# Antibody substitutions against a Campylobacterales WGR domain-containing protein

The binder covers a strand, its adjoining loops and nearby helical surfaces of a WGR domain-containing protein from Campylobacterales. This patch offers exposed backbone, charged side chains and several hydrophobic residues.

Target sequence: MGYKLEVKNGCGCFKRDGGVDMQSFESAQDAKEEAEILHARMEKNYCKKHKFTLTNIAGNYTITIQPRVVG

Starting antibody Fv: VH: EVQLVQSGAEVKKPGDSLKISCKGSGYTFTSYWIGWVRQKPGKGLEWMGIIKPSKTQIRYSPSSLGQVSISVDKSISTAYLQWSSLKASDTAMYYCARFEGGSRRDRGNGSLAYWGQGTLVTVSS VL: QSVLTQPPSVSAAPGQKVTISCSGSNSIIENNGVSWYQQLPETAPKLLIYENNKRASGIPDRFSGSKSGTSATLGITGLQTGDEADYYCGTTNGWSGKTVFGTGTKVTVL

Backbone model:
């Protein structure tokens, strides 16, 4: 009964940063704002061995953490 | 003075629903996160989650996710912890506490400075 | 996940000093300010120390905290019978509010 922000495959950086896998919000706009802030924080501050993919389905957000493929 | 006053003790059976409360006074309720901490009989303290009332923004521990609901009613400065179907393993003392953040968000300088008196929940078959 | 480990119990006579250690893995102690909580019998926890070594309001200076590397320590000098309680270290992330508590230490006054 609300909008979710989930982090999948939490890496060591996320755990050391004090990250929490699941959050909920009363409004989709608040979920969006928090998801964008968290995603930007990951891109700026976490190691470059991972990529952080932000996706949205009907106001529910997921940040998926995956190993970065090096060409 | 800052006070967190919790609802009274509960004796329940497995499968019952329950909603316990934590009323804050003496401060601007919407300005502070409220956390929930449980203590099972003879065990230590365990963080369950935290809510910021202004946005109804909730963060759950892995063990609490899908097991309880945290909510707030801003109009009466009250946070809630709620079960749809209690289990015997939910028997515990439940505390609310007000989060105090540090001056830098990245430094981990938070603490739980003000605590409610606790709500004992007993679930027995 | 991260665990904060404390000795199960410590004891000393009135007037003496006890120390309680708190150690953790995964850089939890290194990266976070350490708080200490006192839980007197049948009461709610009370904050004693925050940000490693700062005393909460009203806490006497015979309670002290320190941190070195991966370990934090609570010291209690001038031990009194009223100090008989459970003591927990903890970290509360200032950004997320995520809290980890130590395993707890029972202090017995002999």
């Amino acid at each position: 009964m609300g909008y979710k922000l989930e982090v999948k495959n939490g890496c060591g950086c996320f755990k050391r940063d004090g990250g929490v896998d699941m959050q909920s919000f009363e409004s989709a706009q608040d979920a969006k704002e928090e998801a964008e802030i968290l995603h930007a924080r990951m891109e700026k501050n976490y190691c470059k061995k991972h990529k952080f993919t932000l996706t949205n389905i009907a106001g529910n957000y997921t940040i998926t953490i995956q190993p970065r493929v090096v060409g | 003075e800052v006070q967190l006053v919790q609802s009274g003790a509960e004796v329940k059976k497995p499968g019952d629903s329950l909603k316990i409360s934590c009323k804050g006074s003496g401060y601007t309720f919407t300005s502070y996160w409220i956390g929930w901490v449980r203590q099972k009989p003879g065990k230590g303290l365990e963080w369950m989650g935290i809510i910021k009332p202004s946005k109804t923004q909730i963060r759950y521990s892995p063990s609490s996710l899908g097991q309880v609901s945290i909510s707030v009613d801003k109009s009466i400065s009250t946070a809630y912890l709620q079960w749809s179907s209690l289990k015997a393993s939910d028997t515990a003392m439940y505390y609310c506490a007000r989060f105090e953040g540090g001056s830098r968000r990245d430094r981990g300088n938070g603490s739980l400075a003000y605590w409610g008196q606790g709500t004992l929940v007993t679930v027995s078959s | 996940q991260s665990v904060l480990t404390q000795p199960p119990s410590v004891s000393a006579a009135p007037g003496q000093k006890v120390t309680i250690s708190c150690s953790g893995s995964n850089s939890i102690i290194e990266n976070n300010g350490v708080s200490w909580y006192q839980q007197l019998p049948e009461t709610a926890p009370k904050l004693l120390i925050y940000e490693n070594n700062k005393r909460a309001s009203g806490i006497p200076d015979r309670f002290s905290g320190s941190k070195s590397g991966t370990s934090a320590t609570l010291g209690i000098t001038g031990l009194q019978t009223g100090d008989e309680a459970d003591y927990y270290c903890g970290t509360t992330n200032g950004w997320s509010g995520k809290t980890v508590f130590g395993t707890g230490t029972k202090v017995t006054v002999l």

Structures and outcomes are computed, not measured: each comparison reflects how a structure predictor rates the variant's interface. Binder residues carry HC (heavy chain) or LC (light chain), and unprefixed residues belong to the target. Numbering is sequential along each chain. The parent is the best design so far.

## HC Q57N

HC Q57, in CDR-H2, hydrogen-bonds to Q23 and rests against F25 on the target strand. The variant ranks worse and is dropped. Its pose is too uncertain to read, but asparagine is one methylene shorter and may reach the strand less comfortably.

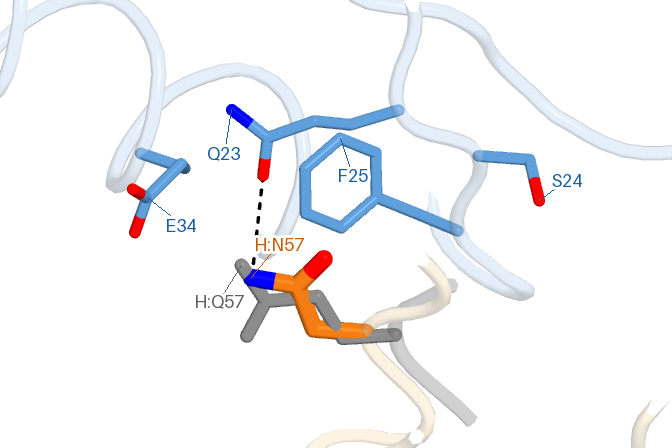
HC Q57N, with the old side chain gray, the new one orange, and target Q23, S24, F25 and E34 blue. Each close-up shows one of several predicted models, with close polar atoms joined by dashes; the description keeps to bonds found in a majority of the models.

## HC Q57N and HC S111G

The same shortening beside Q23 and F25 is paired with glycine at CDR-H3's HC S111, which has no lasting target contact. The pair comes out behind in the prediction. No reliable pose emerges, leaving the glycine's role unclear.

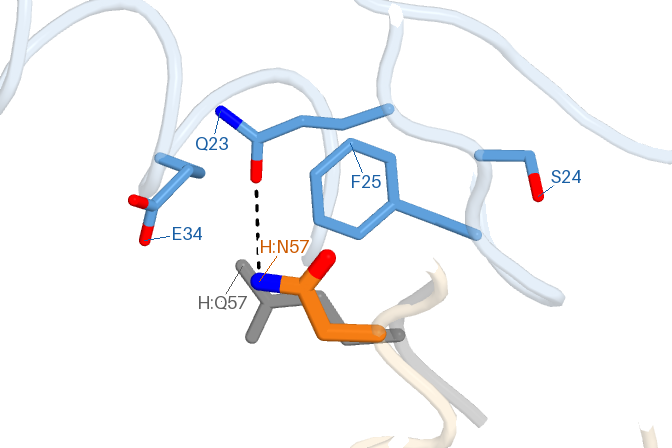
HC Q57N beside target Q23, S24, F25 and E34.

## LC S27Q

LC S27, in CDR-L1, lies against R16. Glutamine ranks about level with the parent, which stays. The longer side chain meets the same arginine and finds no new partner.

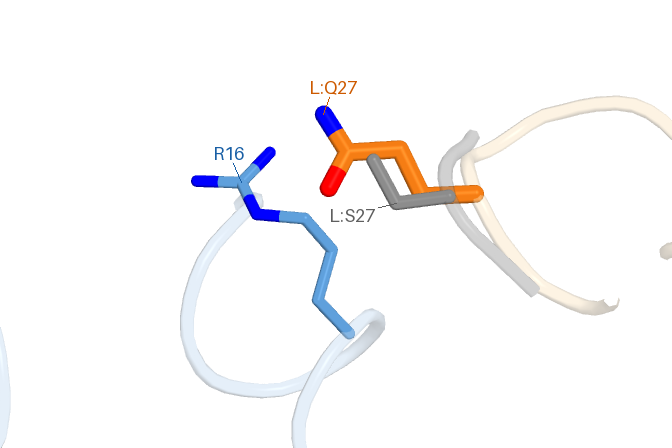
LC S27Q with target R16.

## HC R104K and LC T92E

Neither HC R104 in CDR-H3 nor LC T92 in CDR-L3 touches the target consistently. The variant is superior by the score and becomes the parent.

The new residues also lack steady contacts, but HC R107 gains a salt bridge to E34, and LC W95 now meets I37. A smaller cation and an added acid may shift the loops toward this helix. Neither substitution can be credited alone.

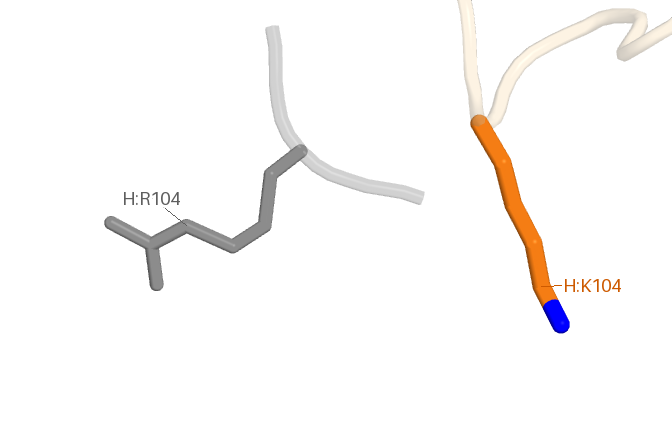
HC R104K, with the old binder overlaid on the new pose and no target residue near enough to draw.

## HC Q57N on the new parent

HC Q57 still bonds to Q23 and leans on F25 in this parent. With asparagine, the design ranks far worse. Both contacts survive, so they do not explain the drop, though holding them with a shorter side chain may strain the loop.

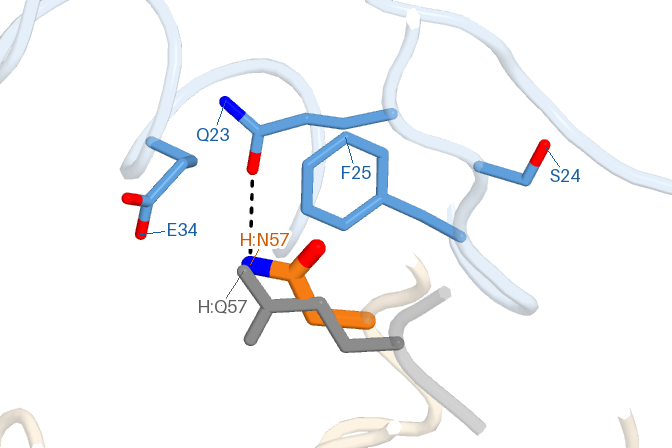
HC Q57N near target Q23, S24, F25 and E34.

## HC T56A and HC I58Y

In CDR-H2, HC T56 sits against E26 and hydrogen-bonds to it, while HC I58 pairs backbone to backbone with S24. This variant falls far behind in the prediction and has no dependable pose. Losing the threonine hydroxyl, adding a bulky ring by the strand, or both could be responsible.

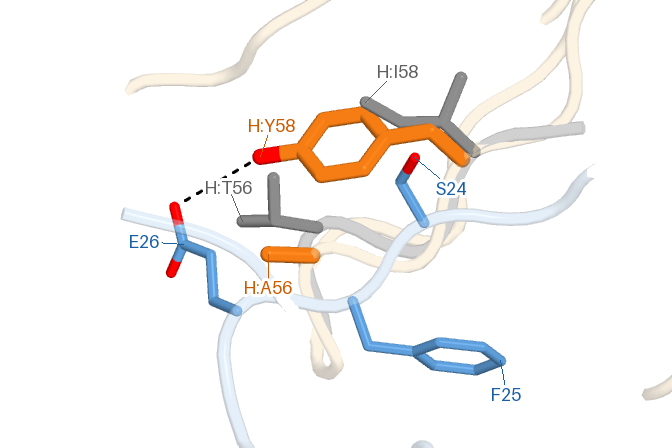
HC T56A and HC I58Y with target S24, F25 and E26.

## LC S27W

LC S27 only grazes R16 in the current parent. Tryptophan leaves the ranking essentially unchanged and is not kept. It does lie more fully against the arginine, suggesting that extra contact here is worth little.

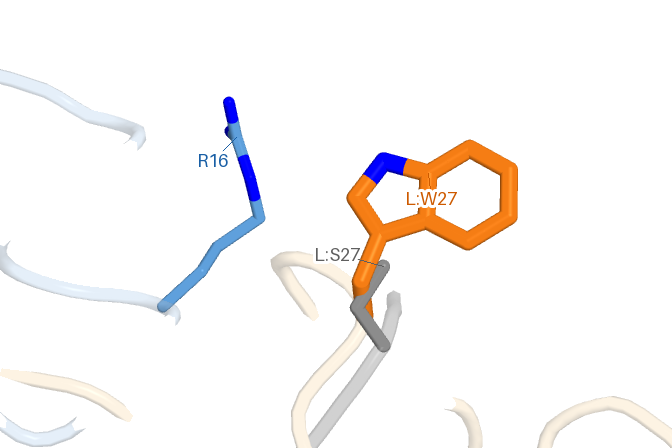
LC S27W beside target R16.

## HC Q57N and HC D106R

The glutamine touching Q23 and F25 is shortened, and the charge is reversed at HC D106, a CDR-H3 residue without a steady partner. The result is inferior by the score.

HC N57 keeps the strand contacts, and HC R106 finds no stable partner. Elsewhere, HC K55 gains a salt bridge to E33 and LC N31 settles against R16, but HC R107 loses its bridge to E34. The gains apparently do not offset the costs.

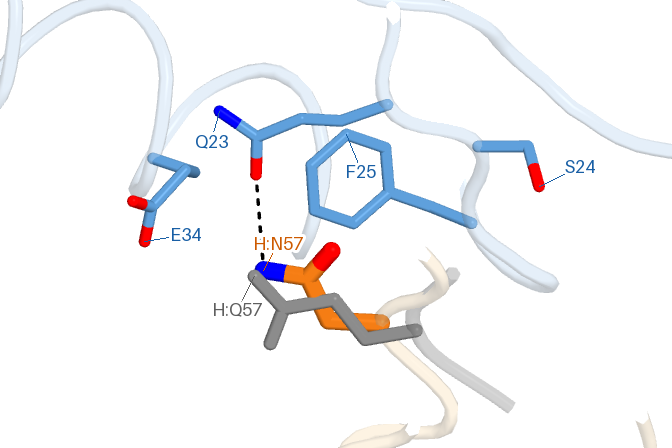
HC Q57N among target Q23, S24, F25 and E34.

## HC R107Y

HC R107 supplies CDR-H3's salt bridge to E34. Tyrosine comes out behind in the prediction. The neutral ring makes no lasting contact and nothing replaces the bridge, which probably accounts for the decline.

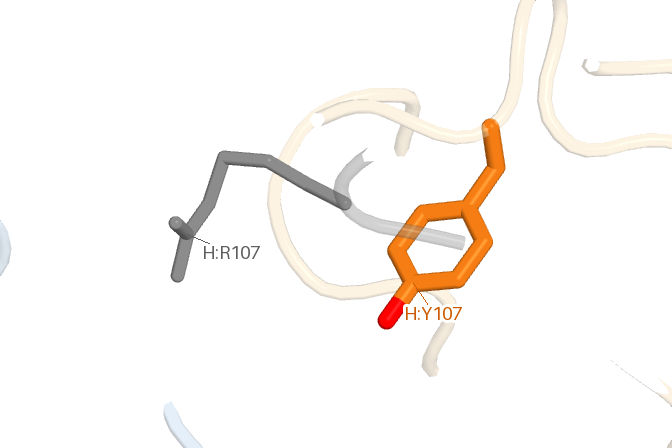
HC R107Y, with the old binder superposed on the new pose and no target residue within drawing range.

## HC R107P

Proline replaces the same arginine, the CDR-H3 partner of E34. This variant ranks better and is carried forward as the parent.

HC P107 has no steady target contact, but HC R105 now forms a salt bridge with E34 and lies against I37. LC W95 trades I37 for G19. Proline restricts the backbone and may favor a loop shape that presents HC R105 to the helix, where its charge suits the glutamate and its aliphatic stem suits the isoleucine.

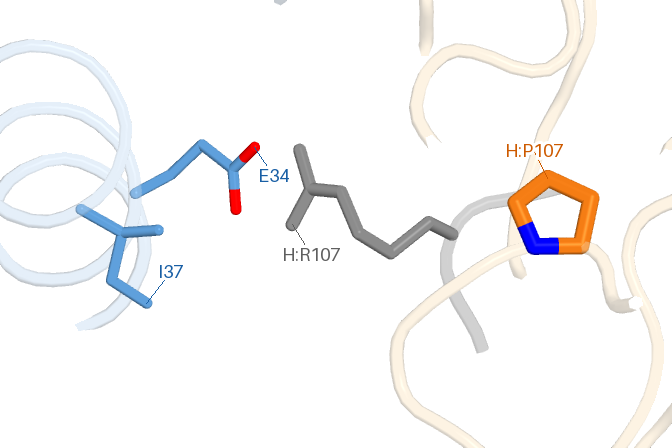
HC R107P with target E34 and I37.

## HC Q57L

Leucine removes the amide of HC Q57, the residue that bonds to Q23 and touches F25. The variant is far inferior by the score. Leucine keeps F25, loses the hydrogen bond and presses on E34. A nonpolar group likely fits poorly beside that carboxylate.

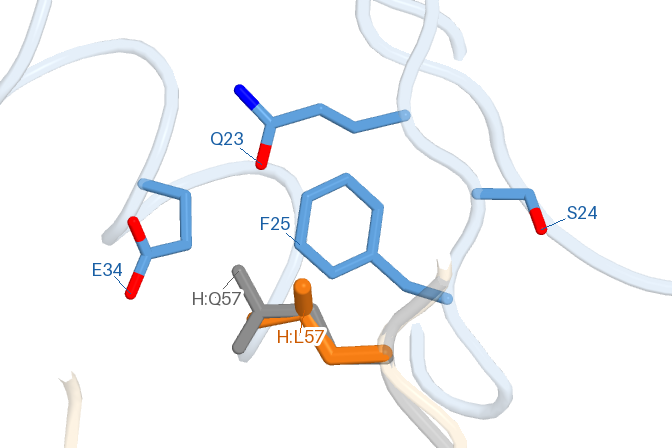
HC Q57L beside target Q23, S24, F25 and E34.

## LC N26V and LC N31V

Both CDR-L1 asparagines brush R16. With valines in their place, the design ranks worse. LC V26 loses its faint contact, while LC V31 keeps one. Such small shifts explain little, and the cost cannot be assigned to either position.

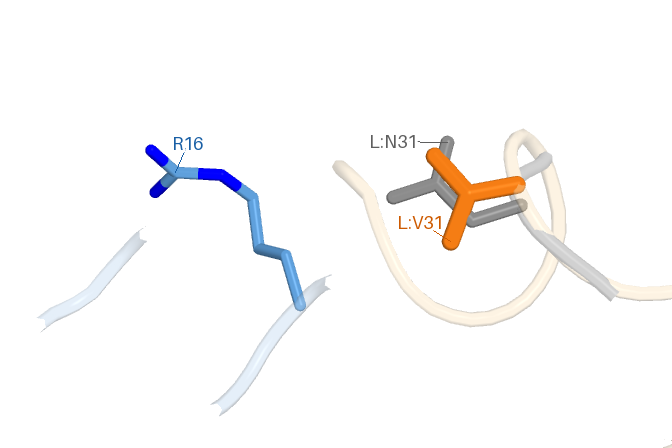
LC N31V near target R16.

## LC N31F

LC N31, in marginal contact with R16, becomes a large aromatic residue. The prediction puts this variant far behind. Phenylalanine makes fuller contact with R16, so lost contact is not the explanation. The loop may need a small polar residue here.

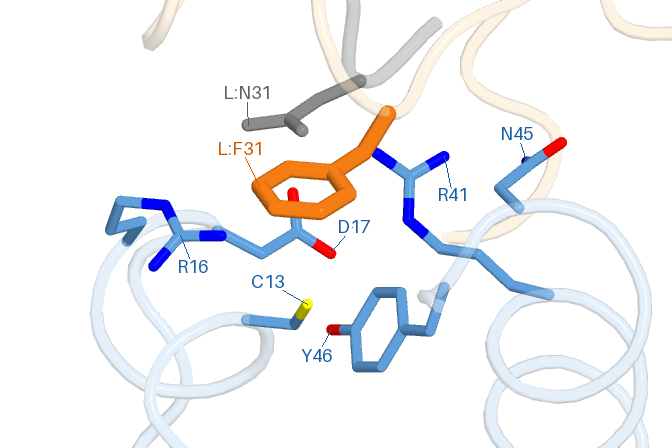
LC N31F, with the old binder overlaid on the new pose, among target C13, R16, D17, R41, N45 and Y46.

## HC I58L

HC I58 shares a main-chain hydrogen bond with S24. Leucine is inferior by the score, although that bond persists. Isoleucine's β-branching may better support the extended backbone needed for strand pairing.

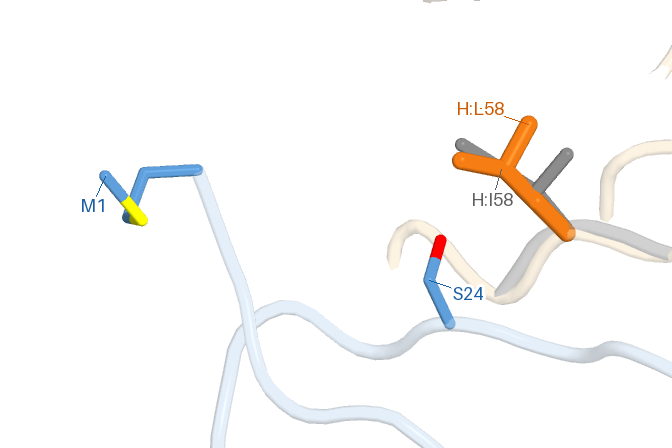
HC I58L with target M1 and S24.

## LC N26K

LC N26 only skims R16. Lysine roughly ties with the parent and is not adopted. It has no stable target contact, and LC K98 loses touch with V20, apparently at little cost.

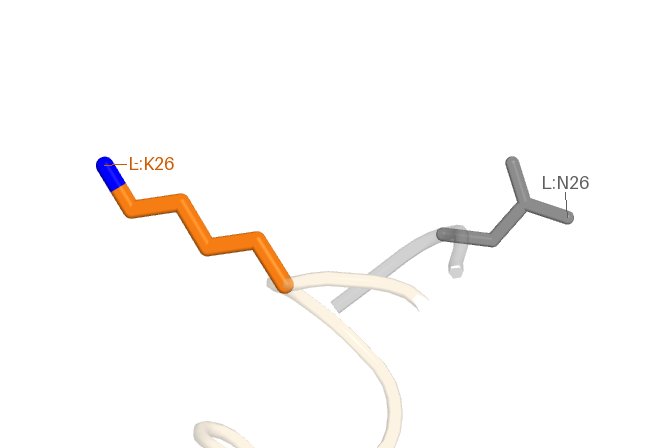
LC N26K, with the old binder laid over the new pose and no target residue close enough to show.

## LC N26Q

Glutamine lengthens the same amide side chain at the fringe of R16. The ranking is about the same, so the parent stays. LC Q26 finds no steady partner, HC K55 gains a backbone hydrogen bond to E26, and LC K98 loses V20. These changes may be minor or may cancel.

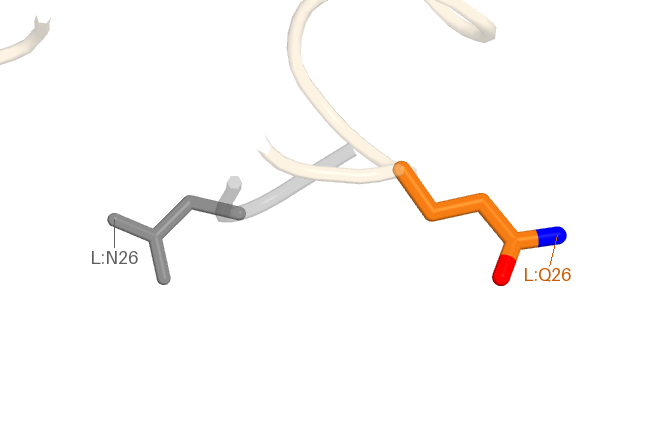
LC N26Q, with the old binder superposed on the new pose and no target residue near enough to appear.

## LC S96I

LC S96, in CDR-L3, hydrogen-bonds to the backbone of G18. Isoleucine ranks far worse, and its pose is unreliable. It lacks the hydroxyl and is probably too bulky for a close approach to this glycine-containing loop.

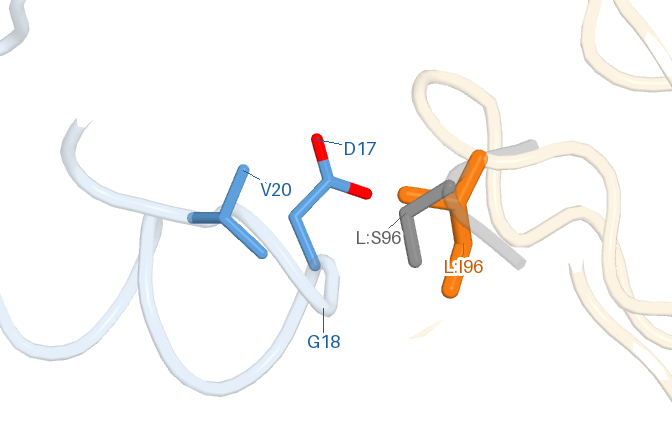
LC S96I beside target D17, G18 and V20.

## HC T56Y

HC T56 both touches E26 and hydrogen-bonds to it. The tyrosine variant comes out behind in the prediction. Contact with E26 remains but the bond is gone, plausibly because the ring carries its hydroxyl too far out.

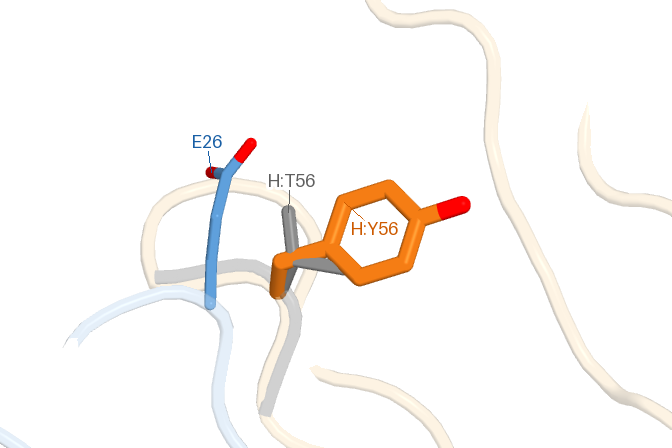
HC T56Y with target E26.

## The design with HC R104K, HC R107P and LC T92E

The best design carries these substitutions and ranks far better than the start. Its interface is predicted with moderate confidence.

Final sequence: VH: EVQLVQSGAEVKKPGDSLKISCKGSGYTFTSYWIGWVRQKPGKGLEWMGIIKPSKTQIRYSPSSLGQVSISVDKSISTAYLQWSSLKASDTAMYYCARFEGGSKRDPGNGSLAYWGQGTLVTVSS VL: QSVLTQPPSVSAAPGQKVTISCSGSNSIIENNGVSWYQQLPETAPKLLIYENNKRASGIPDRFSGSKSGTSATLGITGLQTGDEADYYCGTENGWSGKTVFGTGTKVTVL

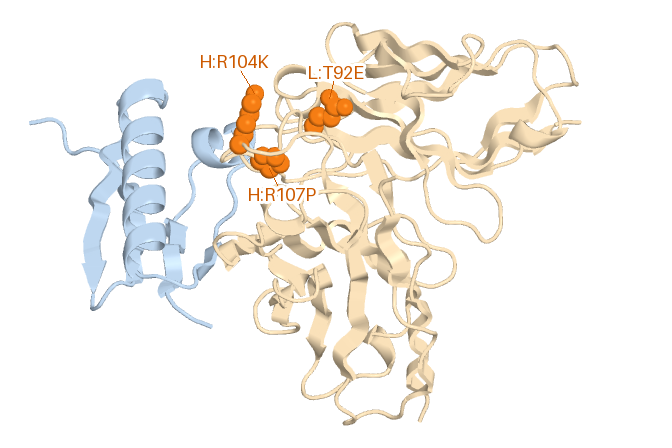
The final complex, with the target pale blue, the binder pale orange and side chains that differ from the start as orange spheres.

## What the predictions favor

The predictions favor keeping CDR-H2 and the adjoining framework along the target strand, with HC I58 and HC Y60 pairing through their backbones with S24 and M22. They prefer a short hydroxyl side chain at HC 56 for E26, glutamine at HC 57 for Q23 and F25, and isoleucine at HC 58. LC 96 is better small and polar, bonding to G18. HC R59, which bridges to E34, and LC W95, which covers D17, G19, L38 and R41, look central but are not varied.

On the helix, the favored designs bring a CDR-H3 arginine to E34, best from HC 105, where it also meets I37. The gains come from residues without steady contacts of their own, probably through loop shape.

The predictions argue against shortening HC Q57 or making it nonpolar, against bulky replacements at HC 56, LC 31 or LC 96, and against removing the CDR-H3 salt bridge without a replacement. LC 26 and LC 27 tolerate the single substitutions tried, but more contact with R16 brings no predicted gain in binding.